Changing a nanobody's interface with a plant glutaredoxin domain

The target was a glutaredoxin domain-containing protein from land plants (Embryophyta). Its site combined helical surfaces with loops, including the C-terminal tail.

Target sequence: MEDSLGEEQRMAQAMQEIEKLVQENAVVVFSQSRCCMCHVVKRLFCNLGVGPTVHELDERKEGVDMEKALLRLNNTVVLPTVFVGGKLVGGVDAVMAAHVSGNLVPRLKEAGALWL

Starting nanobody: ELQLVESGGGLVQAGGSLTVSCAASGFTFSITDMGWSRQAPGKERELVAMIDRYGETFYADTVEGRFTISRDNAKNTLYLQMNSLKPEDTAMYYCVANVRDRSLGPGRGTPYWGQGTQVTVSG

Backbone model:
Amino acid sequence: MEDSLGEEQRMAQAMQEIEKLVQENAVVVFSQSRCCMCHVVKRLFCNLGVGPTVHELDERKEGVDMEKALLRLNNTVVLPTVFVGGKLVGGVDAVMAAHVSGNLVPRLKEAGALWL
Amino acid sequence: ELQLVESGGGLVQAGGSLTVSCAASGFTFSITDMGWSRQAPGKERELVAMIDRYGETFYADTVEGRFTISRDNAKNTLYLQMNSLKPEDTAMYYCVANVRDRSLGPGRGTPYWGQGTQVTVSG
């Protein structure tokens, strides 16, 4: 009981931290340092004129709680997880799908993410 | 106060090499994500290379394998080594700094641009 309440409190704090990060940065990528798929996302954004803000969860003290919070927010844990303009896009497959369908660039412009 | 000054542009033959540099001042260089963009006449600007504050580098598909971005935090200078140059690399090259701007909110930045340096590839 007490452990469940303490865990829910840490979960709420992690969800608040994620909300803050995604609202304060135009493009946020949550990743792990050993994940090569992060480079695929970063390369795509470079091609589009965007410099994302990347957070490596395995290098953060709060990383386990943040990963659990991402699972609760998204109903799945997929890293890297990408947010644009404070809203979830998803993992690599979702980002690529949004790009191919022509939906990614308008979201980036609306978020003010372009360096160009 | 904030300044980004590019240099090293010029005329080079196709297949040649050239290094452009950017002297930066007026902000904390070592914690600033930096990049190079280019614009050819009549074309849209494109970001060709980026180097973050940790030294991680990222390249556009059109230049990967041929261009190398680097930074010298002691000299507040950004570099772009361009090898195997092609006529389509002809453009004005701009230094870009994504400088943190707390007026936009914590963790957000504003991109700043230099005056550019012309690179012309003949042949």

Residues are numbered sequentially along each chain, not by an antibody scheme. All structures and outcomes came from computation, and none was measured.

Initially, binder D33, L47, M50, V96, N98 and P111 surrounded target W115, while binder D61 and E64 formed salt bridges with target R43. Each trial changed the template, meaning the best binder so far, and changes were carried forward only when a variant became the template.

1. The changes were F to D at position 58, R to H at 108 and P to F at 111. The old residues respectively touched target K42, grazed E24 and lay against W115. Against the template, the variant likely lost on predicted binding. It could not be placed reliably on the target, so the cause remained unclear.

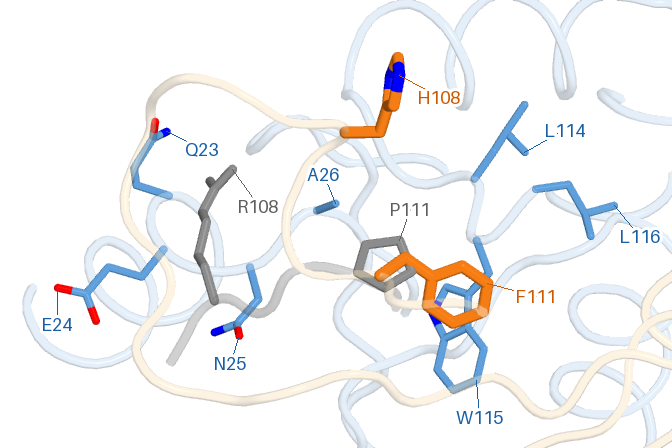
R to H at 108 and P to F at 111 on the template's pose, with old side chains gray, new ones orange and target residues, including E24 and W115, blue. These views use one predicted model apiece and draw its polar contacts as dashes; the text follows the consensus of the predictions, so the two can differ.

2. The change was N to H at position 98, in CDR3, where asparagine rested against target W115. The variant's predicted affinity was maintained. Histidine kept that contact and added a hydrogen bond to the backbone of target G112, which apparently offered little net benefit in this setting.

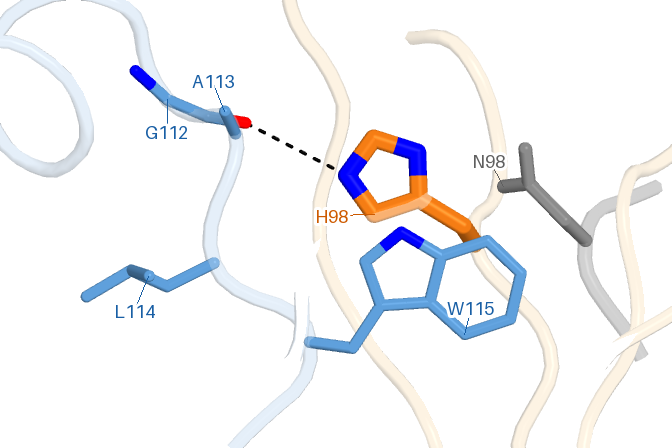
N to H at 98, beside target G112, A113, L114 and W115.

3. CDR3 received N to L at position 98, R to Y at 100 and R to S at 108. The asparagine touched target W115, while the arginines only brushed target N25 and E24. The modelling suggested a loss for binding. No dependable arrangement of the complex emerged to explain it.

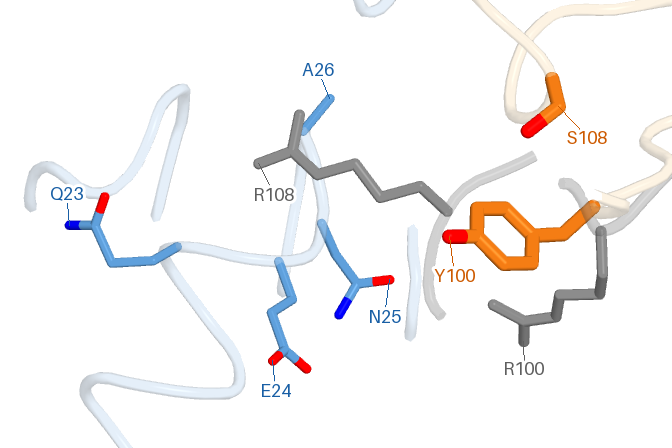
R to Y at 100 and R to S at 108 on the template's pose, near target E24 and N25.

4. R to K at position 100 was made alone, replacing an arginine at the edge of target N25. Between variant and template, predicted binding was a tie. Lysine made no lasting contact, and binder W113 gained one with target W115. The arginine probably contributed little here.

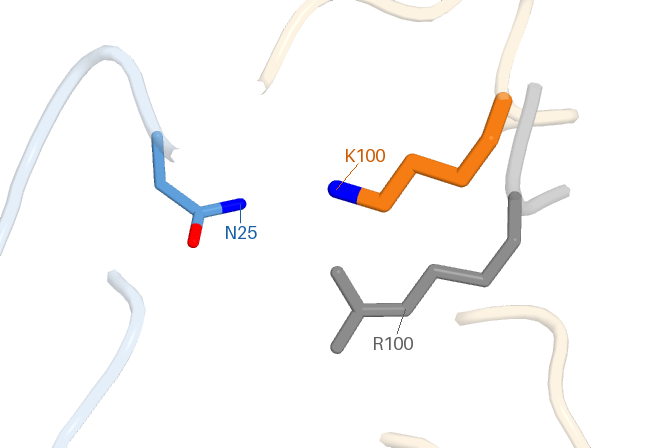
R to K at 100, with target N25.

5. This trial combined F to E at position 58, which touched target K42, with V to I at 96 and P to W at 111, both against target W115. Computed affinity turned out far lower. The binder's placement was uncertain. Larger side chains may have crowded target W115, but no change was isolated.

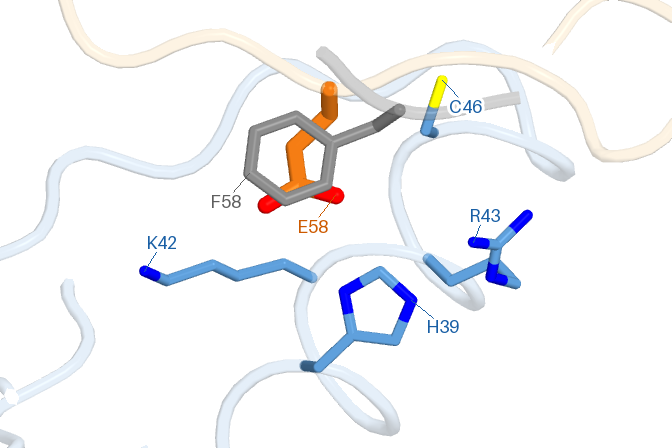
F to E at 58, near target H39, K42, R43 and C46.

6. The change was M to I at position 50, in CDR2, where methionine touched target G51 and W115. The variant likely won on predicted binding and became the template. Isoleucine retained both contacts and also reached target C46, suggesting that its branched, nonpolar side chain fitted this patch more closely.

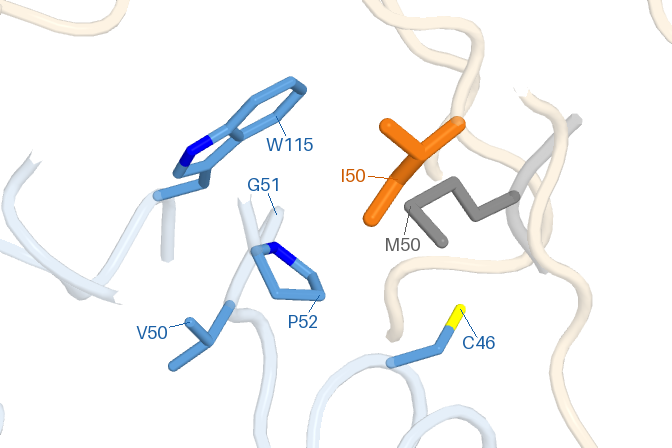
M to I at 50, among target C46, G51 and W115.

7. F to E at position 58 accompanied N to D at 98. The phenylalanine now touched target K42 and V54, and the asparagine target W115. Predicted affinity increased, and both changes entered the template. Binder E58 hydrogen-bonded to target H39 and lay against target K42 and R43, whose positive charges plausibly suited it. Binder D98 stayed on target W115. Contacts also shifted elsewhere, and neither change could take sole credit.

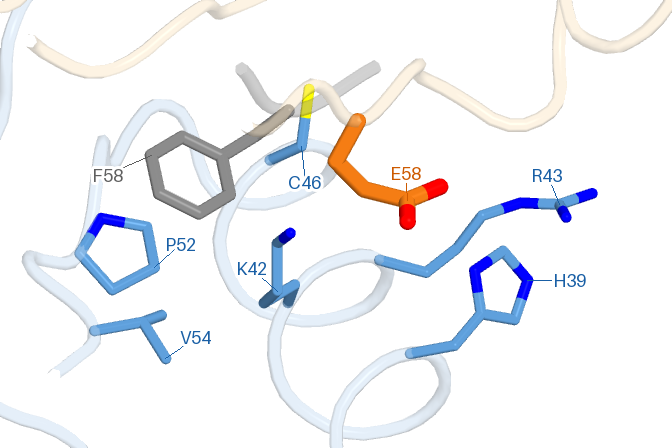
F to E at 58, beside target H39, K42, R43 and V54.

8. The changes were G to D at position 35 in CDR1, D to T at 52 in CDR2 and R to Y at 108. The old residues only skimmed target W115, V54 and E110, respectively. The prediction amounted to a large loss for binding. No reliable complex emerged, although burying a charge beside target W115 was one possible cost.

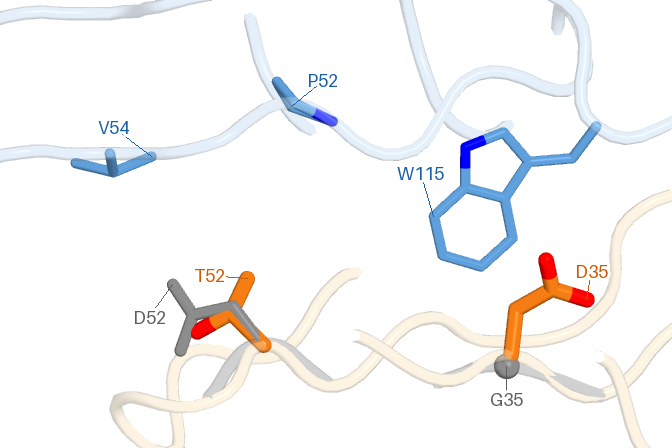
D to T at 52 and G to D at 35 on the template's pose, near target P52, V54 and W115.

9. I to M at position 50 was paired with E to N at 58. The isoleucine touched target C46 and G51, and the glutamate target H39, K42 and R43. In predicted binding, the advantage went to the template. Methionine contacted target C46, V50 and G51, while asparagine engaged only target K42, bonding to its backbone. Losing either the branched shape or the negative charge could have mattered.

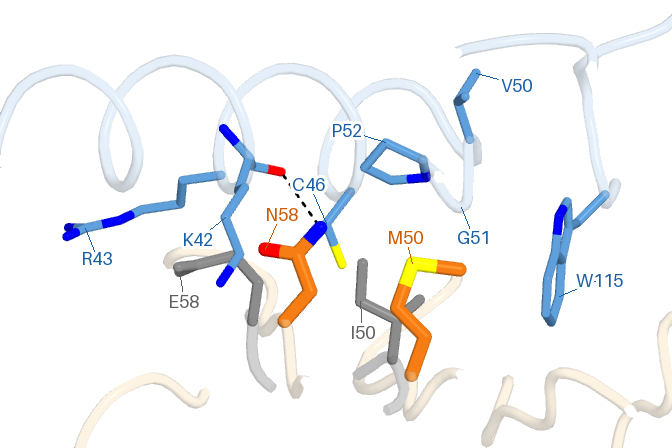
I to M at 50 and E to N at 58, with target K42, C46, V50 and G51.

10. The changes were E to F at position 58, D to H at 98 and G to F at 109. The glutamate engaged target H39, K42 and R43, the aspartate touched target W115, and the CDR3 glycine had no stable partner. Modelled affinity turned out higher, and the variant became the template. The binder shifted, setting its F58 against target C46 and drawing its I50 away from target C46 and G51. Histidine hydrogen-bonded to the backbone of target G112 and L114 and touched A113 and W115. Binder F109 covered target E24, N25 and A26 and made a main-chain hydrogen bond with target A111. This broader CDR3 contact probably helped, though the changes were not separated.

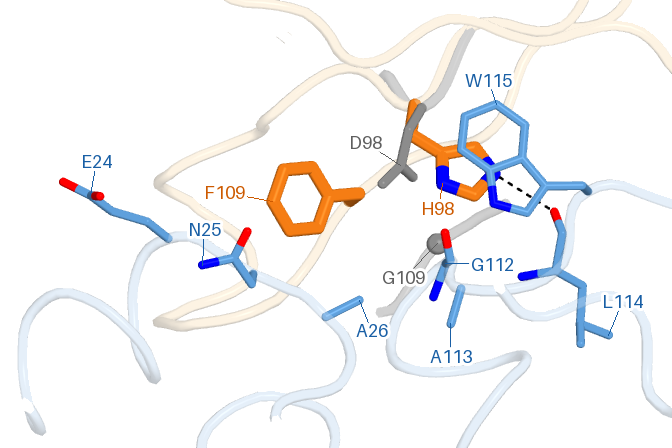
D to H at 98 and G to F at 109, with the old binder laid onto the new pose, near target E24 to A26 and G112 to W115.

11. P to L at position 106 replaced a CDR3 proline resting on target Q23. Against the template, it likely lost on modelled binding. Leucine still touched that residue, so the contacts did not explain the result. Proline's rigid ring may have helped shape the loop.

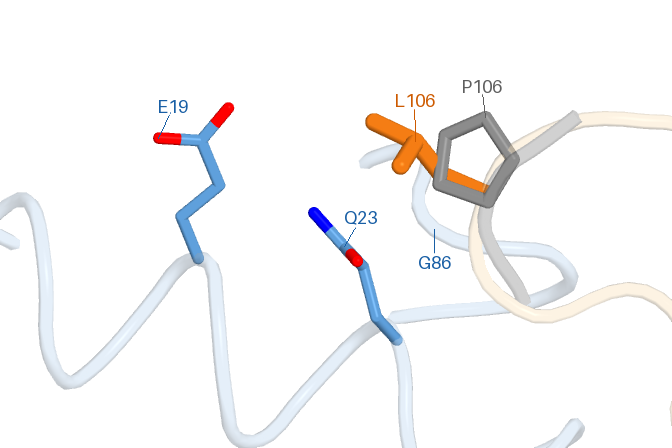
P to L at 106, near target E19, Q23 and G86.

12. H to K at position 98 came with R to V at 108. The histidine bonded to the backbone of target G112 and L114, and the arginine formed a salt bridge with target E110 despite the nearby positive charge of target K87. Expected affinity decreased. Lysine bonded to the backbone of target G112 and A113, and valine touched target A111. The missing salt bridge or the altered hydrogen bonds may have been responsible.

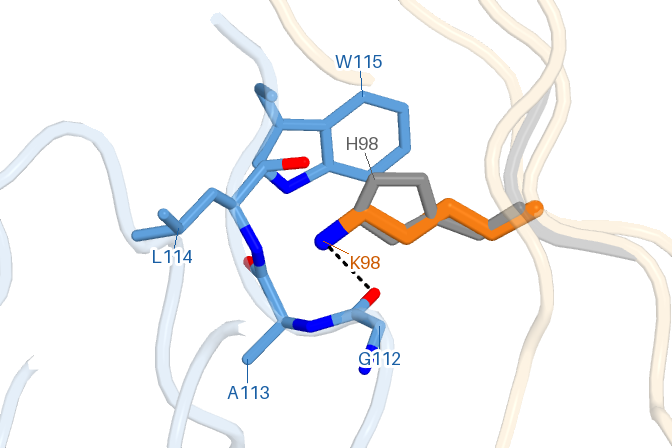
H to K at 98, beside target G112, A113, L114 and W115.

13. The changes were I to Q at position 50, P to H at 106 and F to N at 109. The old side chains met target W115, Q23 and the stretch from E24 to A26, respectively. The computation pointed to a heavy loss for binding. The variant had no trustworthy placement, perhaps because polar groups had replaced nonpolar packing surfaces.

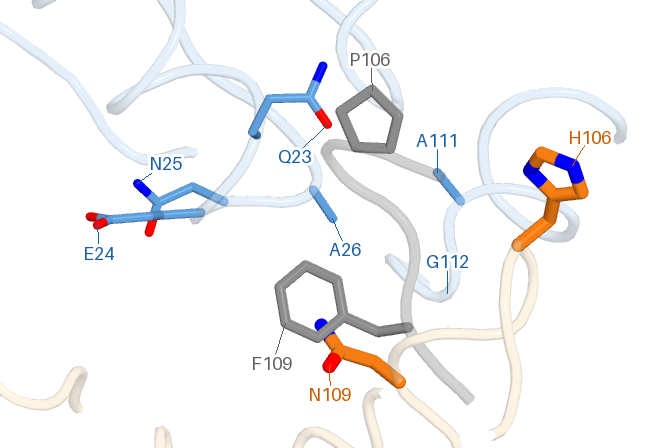
F to N at 109 and P to H at 106, near target Q23 to A26 and A111.

14. P to K at position 106 replaced the proline against target Q23. The template held the advantage in predicted binding. Lysine preserved the contact, as leucine had, which supported the inference that proline mattered by restraining the backbone.

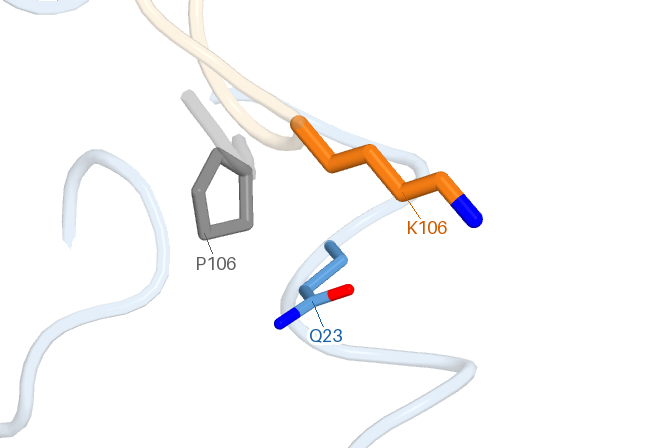
P to K at 106, with target Q23.

15. D to K at position 33, in CDR1, accompanied R to K at 100. The aspartate touched target W115, and the arginine bonded to the backbone of target Q23. Predicted affinity turned out essentially unchanged, and the template stayed. Binder K33 kept the tryptophan contact and bonded to target N25 and T53, but binder K100 had no steady partner and binder R53 lost its bond to target E24. Gains and losses may have cancelled.

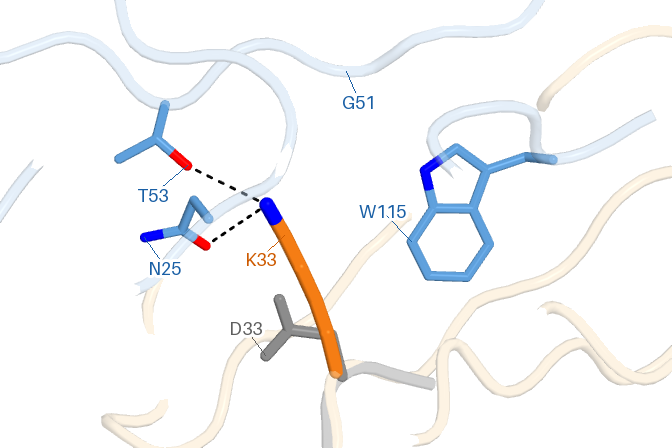
D to K at 33, among target N25, T53 and W115.

16. The changes were R to N at position 53, in CDR2, and G to H at 107, in CDR3. The arginine hydrogen-bonded to target E24 and N25, and the glycine's backbone paired with that of target Q23. The variant likely lost by a wide margin on predicted binding. The new histidine engaged target Q23, A26 and G85, but the binder shifted, its N53 had no stable contact and its H98 lost the bonds to target G112 and L114. The new contacts apparently could not replace the old.

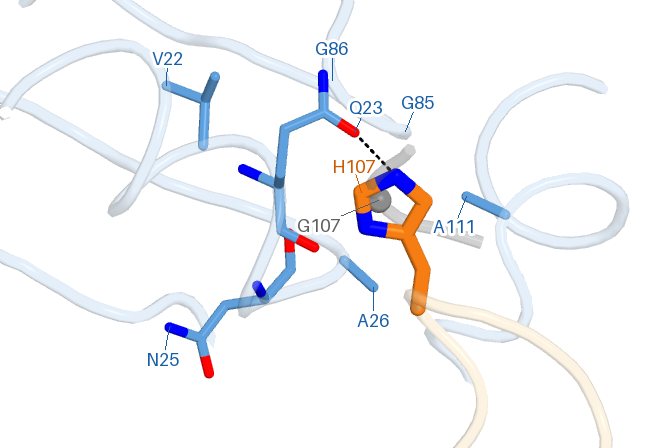
G to H at 107, near target Q23, A26 and G85.

17. D to W at position 33, which touched target W115, was paired with R to Y at 108, which formed the salt bridge with target E110. Computed affinity decreased sharply. The new tryptophan met target T53 and W115, and tyrosine met target G85, E110 and A111. The salt bridge was gone, and binder R45 and R53 lost their contacts with target L116 and E24, respectively. The lost charge pairing or the added bulk may have outweighed the extra packing.

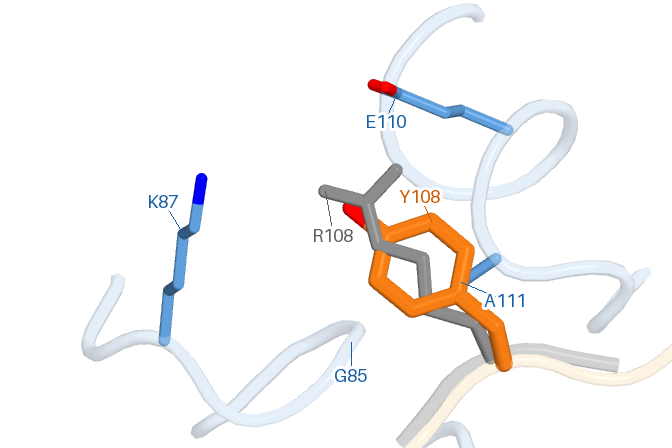
R to Y at 108, beside target G85, K87, E110 and A111.

The best design was the template from trial 10, predicted to bind far better than the start. It carried M to I at position 50, N to H at 98 and G to F at 109, with position 58 back at phenylalanine.

Final nanobody: ELQLVESGGGLVQAGGSLTVSCAASGFTFSITDMGWSRQAPGKERELVAIIDRYGETFYADTVEGRFTISRDNAKNTLYLQMNSLKPEDTAMYYCVAHVRDRSLGPGRFTPYWGQGTQVTVSG

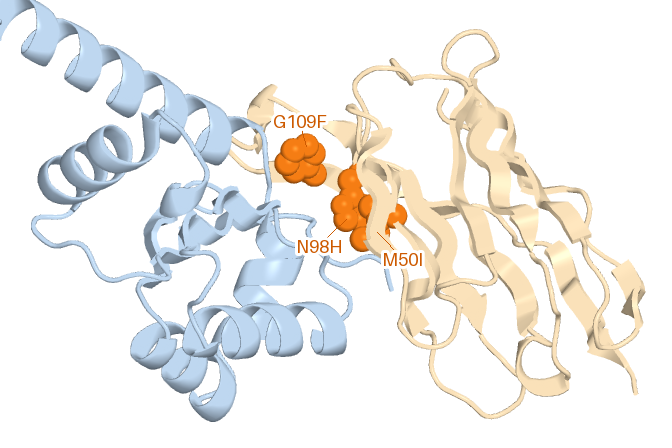
The final complex, with the target pale blue, the binder pale orange and side chains that differ from the start as orange spheres.

The predictions favored a binder that enclosed the target's tail, with nonpolar binder L47, I50 and V96 around target W115 and binder R45 and W113 against target L116. They favored histidine at binder position 98, bonding to the tail's backbone, in combination with aromatic rings at 109, over target E24 to A26, and at 58, against target C46. Histidine alone had only tied.

The favored binder also kept a rigid P106 and a small G107 beside target Q23, a hydrogen-bonding R53, and salt bridges from its D61 and R108 to target R43 and E110. Position 100 tolerated lysine. The predictions argued most directly against replacing binder P106. Less certainly, because those changes came in groups, they disfavored removing binder R53 or R108, making positions 50 and 109 polar, and adding bulk at 107 or around target W115.